# Tracing a minibinder's interface with a STAS domain protein

The starting design was a helical minibinder of 71 residues, set against a STAS domain-containing protein from Streptosporangiaceae. All structures and effects described here came from computation rather than experiment.

Target sequence: MTLRHDSASEPDDATAADVTDAILYADRQLRLTYRPRPGAALIQLIGEVDSTNRPALAETLTRAGHDGDLLLIDLRHLCFVDAGGMRLLAQLCQAGTARVVNVPPYLRRLAELLDLPLCDGAPVVPTAAPIDAPDAG

Starting binder: SAEEAEERIKELFKEFKKTKGAKNPEIREIVMNLVSKFFYIANNYPEDSEEFREKVQDIYQKMEAYIDLYQ

Backbone model:
Amino acid sequence: MTLRHDSASEPDDATAADVTDAILYADRQLRLTYRPRPGAALIQLIGEVDSTNRPALAETLTRAGHDGDLLLIDLRHLCFVDAGGMRLLAQLCQAGTARVVNVPPYLRRLAELLDLPLCDGAPVVPTAAPIDAPDAG
Amino acid sequence: SAEEAEERIKELFKEFKKTKGAKNPEIREIVMNLVSKFFYIANNYPEDSEEFREKVQDIYQKMEAYIDLYQ
């Protein structure tokens, strides 16, 4: 008695709950996952970034962008990032190879405090440029 | 509260940026990491806990020391 081969399971069921994302990197405090998108790679940073894993993070992001895909870096589950990690993200944004998405409010405040702009909408130039200086009023 | 502590951290970092230490990449990195550590503490410790107070006070003292050393 062969049980069901065409119990019509839709492949789209995987989009709703099957989060079997490929794991690009993992250590005891950080995981990077990968999900393909048209012309882009969606990469989640889950956990903590510090000097112990920042080189591995940089190498992994370099490999993920190897074919010229835009990196969409999802920060929703990033619980900690040191100054070096913030600089790495800002540098990737400045180079145009990455954009960040789902930036937690604390990380936005940290980025503003440290003057390390994240590119979740547009590049920001913090120099004294009178033409594009924001009007306070 | 965590909001008051964050405002204090912001004030201390503004003061640090006025010092000669902010022009030294190594010193700047150390102080920037103190700011990052504050956000870690704020995310991992209740703001009314003794651990939060002690760790945040330690950050204040270290930032103040760098400000004084390089003013």
């Amino acid at each position: 008695m062969t049980l069901r081969h065409d119990s019509a399971s839709e492949p789209d069921d995987a989009t709703a709950a099957d989060v079997t994302d490929a794991i690009l990197y993992a250590d005891r405090q950080l995981r990077l996952t990968y999900r393909p998108r048209p012309g882009a790679a969606l990469i989640q940073l889950i956990g903590e970034v510090d000097s112990t894993n920042r080189p591995a993070l940089a190498e992994t992001l370099t490999r993920a962008g190897h074919d010229g895909d835009l990196l969409l870096i999802d920060l929703r589950h990033l619980c900690f990032v040191d100054a070096g990690g913030m600089r790495l993200l800002a540098q990737l944004c400045q180079a145009g190879t990455a954009r960040v998405v789902n930036v937690p409010p604390y990380l936005r405040r940290l980025a503003e405090l440290l003057d390390l702009p994240l590119c979740d909408g547009a590049p920001v130039v913090p120099t004294a440029a009178p033409i594009d200086a924001p009007d306070a009023g | 509260s965590a909001e008051e502590a964050e405002e204090r951290i912001k004030e201390l970092f503004k003061e640090f940026k006025k010092t000669k230490g902010a022009k030294n990449p190594e010193i700047r990195e150390i102080v920037m990491n103190l700011v990052s550590k504050f956000f870690y503490i704020a995310n991992n410790y209740p703001e009314d806990s003794e651990e939060f107070r002690e760790k945040v006070q330690d950050i204040y003292q270290k930032m103040e020391a760098y400000i004084d050393l390089y003013q």

The binder's F13, M32, V35 and F39 covered a hydrophobic patch around target L110, L113 and L114, while its S36 and Y40 rested on target F80. Binder E6, K17 and E29 formed salt bridges with target R109, D115 and R87, respectively. This design was the first reference, meaning the best design so far, on which each step was built and against which it was judged.

## Step 1

Changing K to R at position 10 and F to G at position 39 made predicted affinity far lower. No reliable pose emerged. F39 had touched target Y106, R109, L110 and L113, packing that glycine could not supply, although the change to K10, beside target L113, may also have mattered.

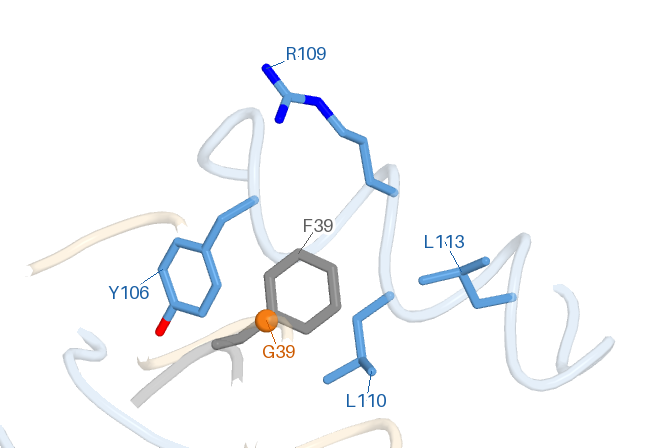
F to G at position 39, with the old side chain gray, the new residue orange and target Y106, R109, L110 and L113 blue. Here and below, any dashes link polar atoms that lie close in one sampled model; the description keeps to bonds found in a majority of the models.

## Step 2

With F to H at position 13 and K to A at position 17, the modelled interaction got much weaker. The binder's placement became uncertain. Histidine was probably too polar for target L113 and L114, and alanine could not keep the salt bridge to target D115.

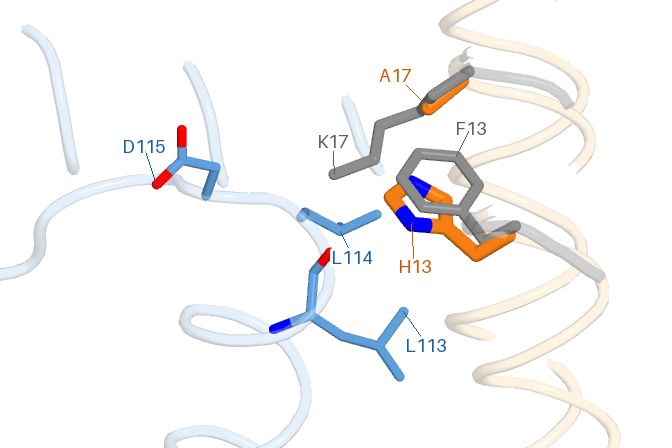
F to H at position 13 and K to A at position 17, near target L113, L114 and D115.

## Step 3

F to T at position 13 and F to I at position 39 lowered predicted affinity sharply. Both rings had lain against target L113, so smaller, branched replacements plausibly left that patch underfilled. There was no trustworthy pose to confirm this.

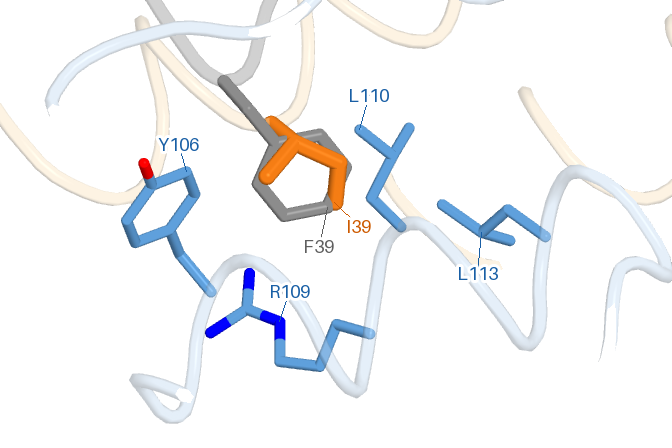
F to I at position 39, beside target Y106, R109, L110 and L113.

## Step 4

Pairing E to A at position 29 with S to F at position 36 greatly weakened the modelled interaction. The new contacts were uncertain, but alanine lacked the charge to pair with target R87, and phenylalanine may have crowded the spot where serine met target F80 and D82.

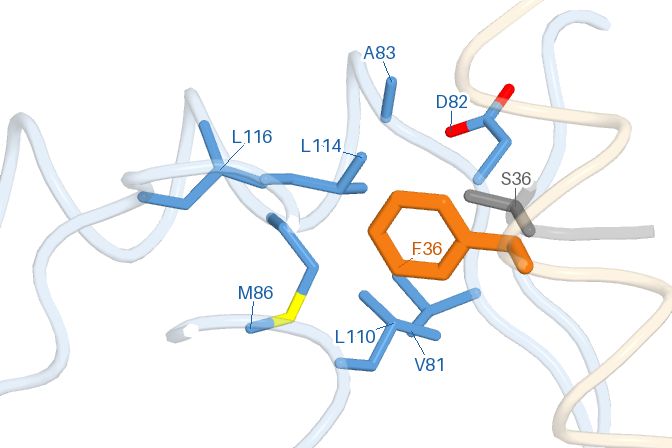
S to F at position 36, among target V81, D82, A83, L110 and L114.

## Step 5

After F to V at position 39 and N to I at position 43, predicted affinity was far lower. Both original residues had leaned on target Y106. That support may have been disturbed, though the complex was too poorly defined to tell.

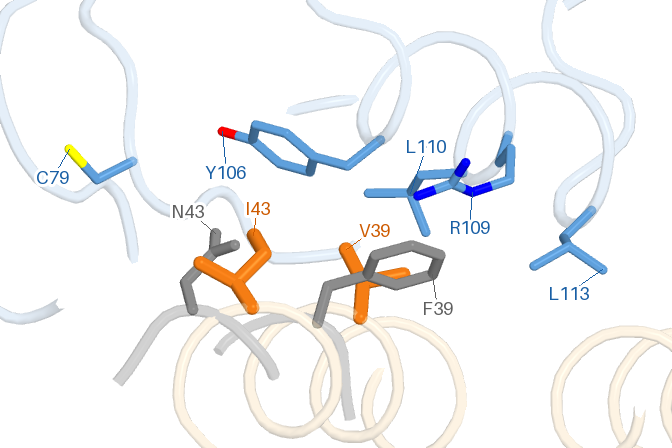
F to V at position 39 and N to I at position 43, near target Y106, R109 and L110.

## Step 6

E to L at position 6, together with F to K at position 39, left the modelled interaction much weaker. The binder found no convincing position. Target R109 had lost an acidic partner and could have faced a repelling lysine where the ring had been.

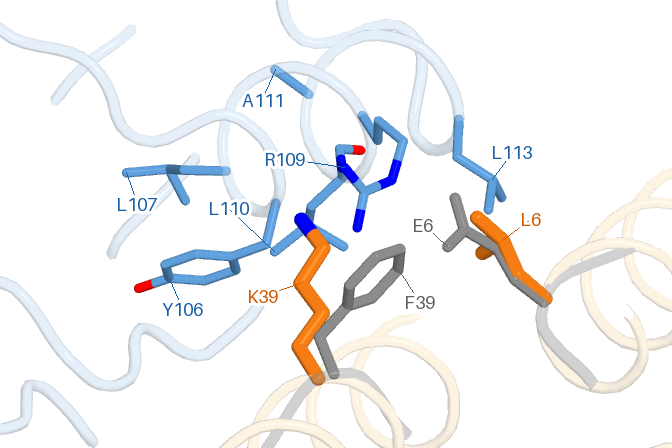
E to L at position 6 and F to K at position 39, overlaid on the reference pose near target Y106, R109 and L113.

## Step 7

This step combined F to E at position 13, N to L at position 33 and V to I at position 35, and predicted affinity fell steeply. Without a dependable pose, the old contacts offered the only clues. Glutamate seemed ill suited to target L113 and L114, which V35 also touched, and leucine's side chain could not replace the hydrogen bond from N33 to the backbone of target A83.

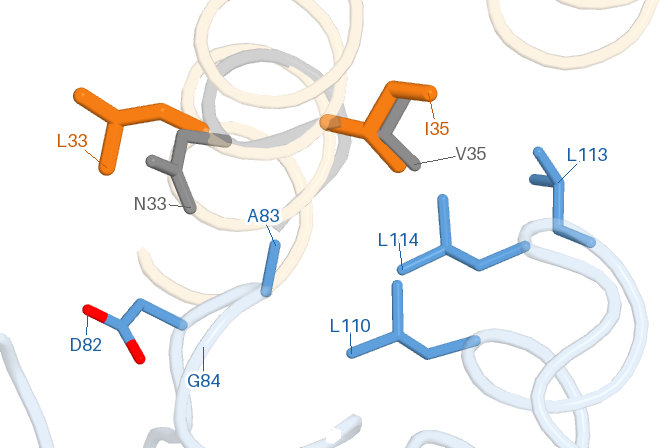
N to L at position 33 and V to I at position 35, overlaid on the reference pose near target A83, L113 and L114.

## Step 8

I to E at position 30, F to Y at position 39 and V to T at position 56 gave a weaker modelled interaction. Tyrosine kept the contacts with target R109, L110 and L113 but lost Y106, perhaps to accommodate its hydroxyl. Positions 30 and 56 made no lasting contact with the target, though their added polarity could have affected the binder's fold.

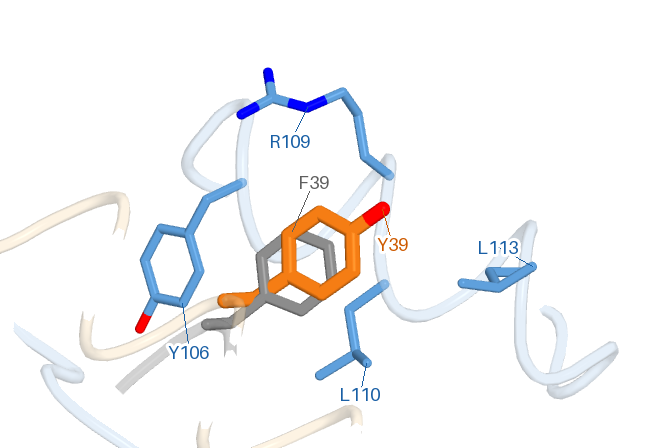
F to Y at position 39, beside target Y106, R109, L110 and L113.

## Step 9

With K to R at position 20 and S to A at position 36, predicted affinity was higher. A36 retained target F80 and D82 and also reached L110, while position 20, in a loop, had no stable target contact. Alanine, being small, nonpolar and comfortable in helices, was the likelier cause, although it was not tested alone. Both changes entered the reference.

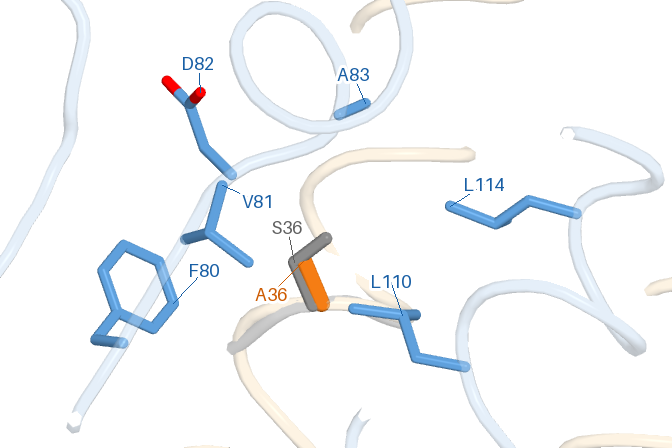
S to A at position 36, among target F80, D82 and L110.

## Step 10

Changing E to D at position 6 and E to Q at position 29 made the modelled interaction far weaker. The pose was unresolved. Aspartate kept the charge with less reach, and glutamine kept the reach without the charge, so the salt bridges to target R109 and R87 may both have suffered.

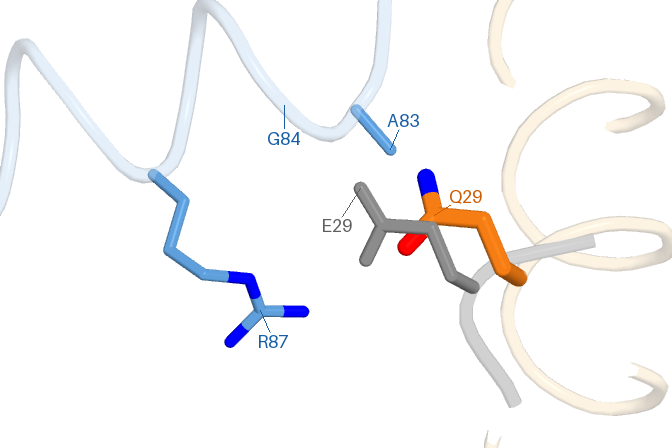
E to Q at position 29, near target A83, G84 and R87.

## Step 11

T to S at position 19 and A to S at position 36 lowered predicted affinity. The restored S36 touched target F80 but lost alanine's contacts with D82 and L110. Since position 19 had no persistent target partner, this supported the case for alanine at position 36.

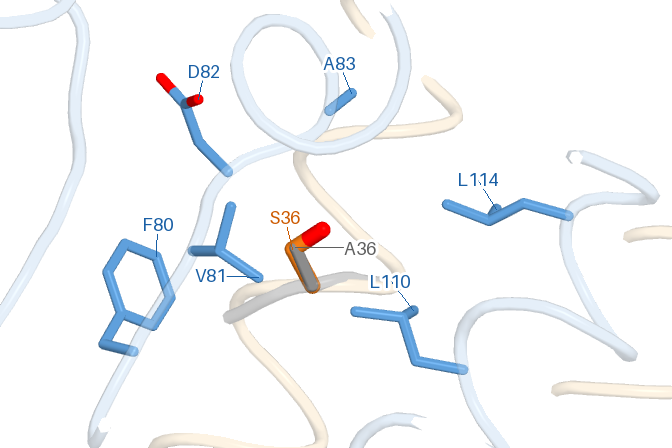
A to S at position 36, among target F80, D82 and L110.

## Step 12

After I to L at position 9, K to A at position 14 and A to L at position 42, the modelled interaction got stronger. The contacts did little to explain why: L9 only grazed target L113, as isoleucine had, L42 newly brushed target R109, and position 14 still had no regular partner. All three changes were carried into the reference.

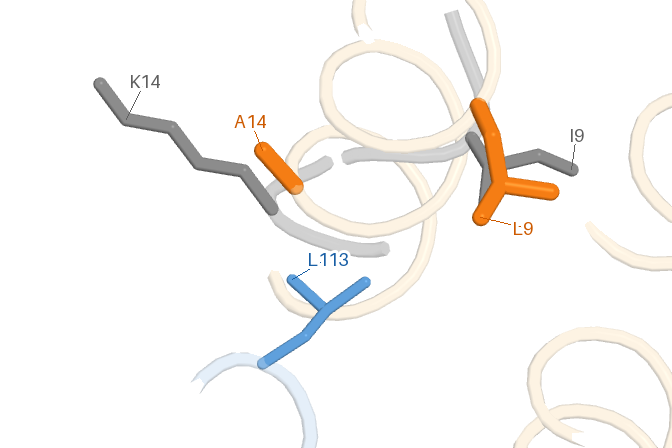
I to L at position 9 and K to A at position 14, with target L113.

## Step 13

E to W at position 6, N to K at position 33 and F to M at position 39 produced a much lower predicted affinity. The binder could not be placed reliably. The salt bridge to target R109, the hydrogen bond to target A83 and the aromatic packing were all at stake, so no single cause stood out.

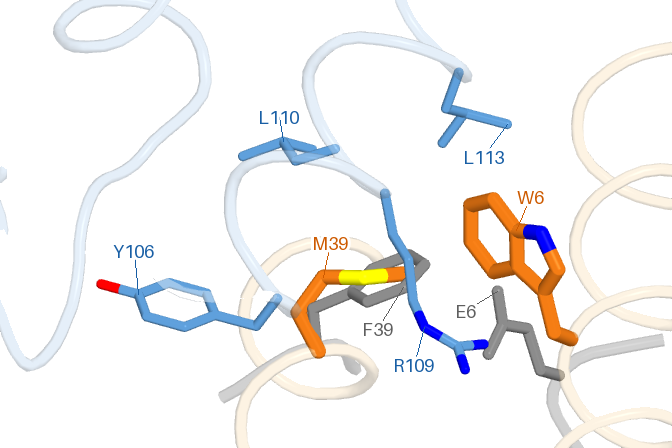
E to W at position 6 and F to M at position 39, near target Y106, R109 and L113.

## Step 14

With F to L at position 13, M to Y at position 32 and V to D at position 35, the modelled interaction weakened greatly. No clear pose remained. All three original residues had met target L114, and burying aspartate's charge there was probably costly, as reshaping its neighbours may also have been.

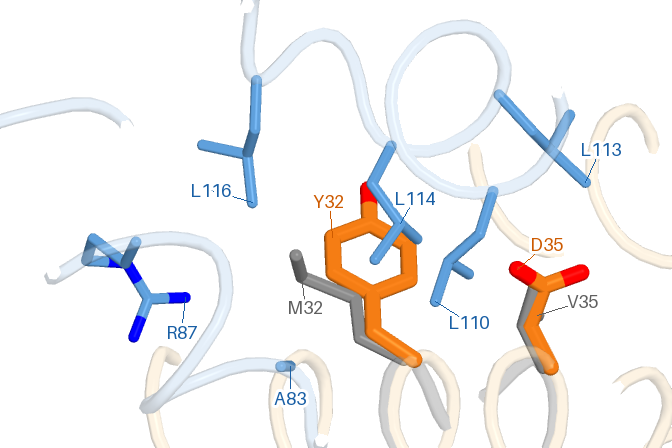
M to Y at position 32 and V to D at position 35, overlaid on the reference pose near target A83, L113 and L114.

## Step 15

Combining E to I at position 6 with N to D at position 33 left predicted affinity far lower. I6 lay against target R109 but could form no salt bridge. D33 kept the hydrogen bond to target A83, yet brought a negative charge close to target D82. Both observations pointed to poorer electrostatics.

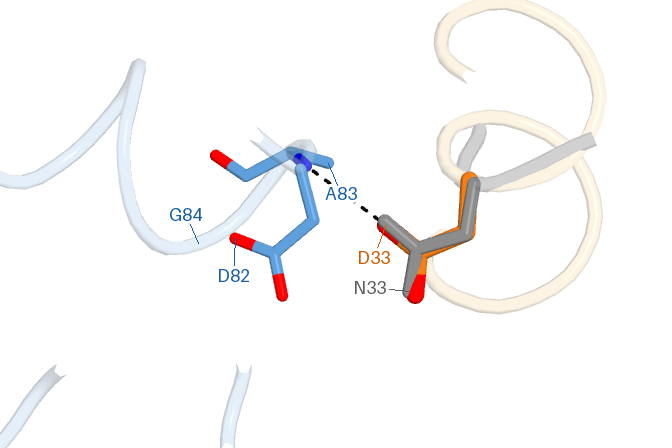
N to D at position 33, beside target D82, A83 and G84.

## Step 16

E to L at position 29 and F to M at position 39 made the modelled interaction much weaker. Position 29 traded its salt bridge with target R87 for packing against A83, M39 missed target Y106, and binder A36 lost target F80. A regained salt bridge between binder K17 and target D115 evidently did not compensate.

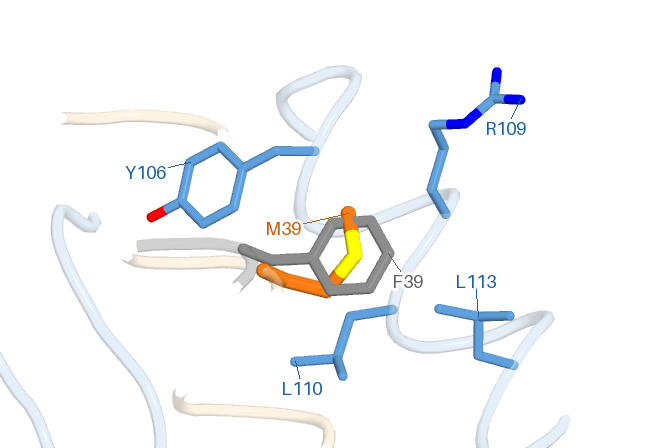
F to M at position 39, beside target Y106, R109, L110 and L113.

## Step 17

Following F to Y at position 13 and F to W at position 39, predicted affinity dropped sharply. Y13 kept target L113 and L114, though its hydroxyl may have been unwelcome there. W39 retained target Y106 and L110 but left R109 and L113 for C79, F80, P104 and L107, while binder A36 lost target L110. The larger ring apparently reached more surface at the expense of the original fit.

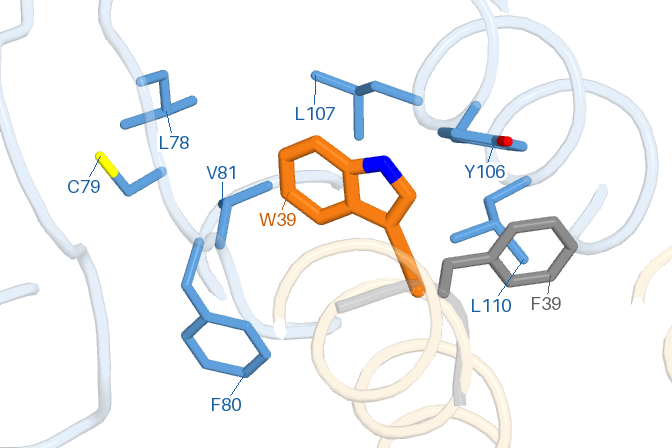
F to W at position 39, among target C79, F80, Y106, L107 and L110.

## Step 18

E to Q at position 29, N to M at position 33 and N to G at position 43 gave a far weaker modelled interaction. The arrangement of the complex was doubtful. These changes removed the side chains that had engaged target R87, A83 and Y106, probably loosening the second helix along its length.

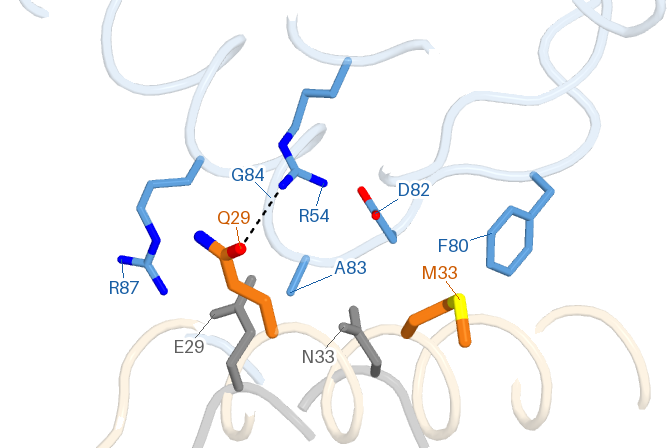
E to Q at position 29 and N to M at position 33, near target D82, A83 and R87.

## The final design

The best design came from step 12, with a confidently modelled interface and far higher predicted affinity than the start. It carried I to L at position 9, K to A at position 14, K to R at position 20, S to A at position 36 and A to L at position 42.

Final binder: SAEEAEERLKELFAEFKKTRGAKNPEIREIVMNLVAKFFYILNNYPEDSEEFREKVQDIYQKMEAYIDLYQ

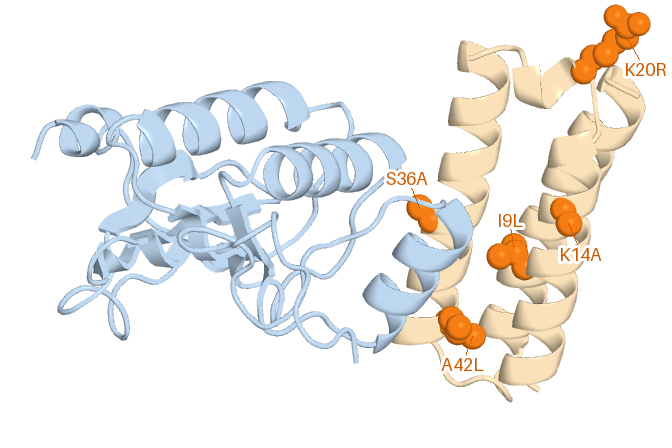
The final complex, with the target pale blue, the binder pale orange and side chains differing from the start as orange spheres.

## What this target wants from a binder

Changes always came in groups, so preferences at single positions remained inferences. The predictions favored a hydrophobic centre of binder F13, M32, V35 and F39 over target L110, L113 and L114. Every variant replacing either phenylalanine fared worse, even with another aromatic ring. At position 36, they favored a small, nonpolar alanine against target F80, D82 and L110.

Around that centre, they favored glutamates at positions 6 and 29 for target R109 and R87, and a neutral hydrogen-bond donor, N33, for the backbone of target A83. Binder K10, Y40 and N43 completed the packing against target L113, F80 and Y106, respectively, whereas the salt bridge from K17 appeared dispensable. The predictions disfavored designs that put charge or polarity into the hydrophobic centre, added bulk at position 36, placed an acid beside target D82, or shortened or neutralized the two glutamates.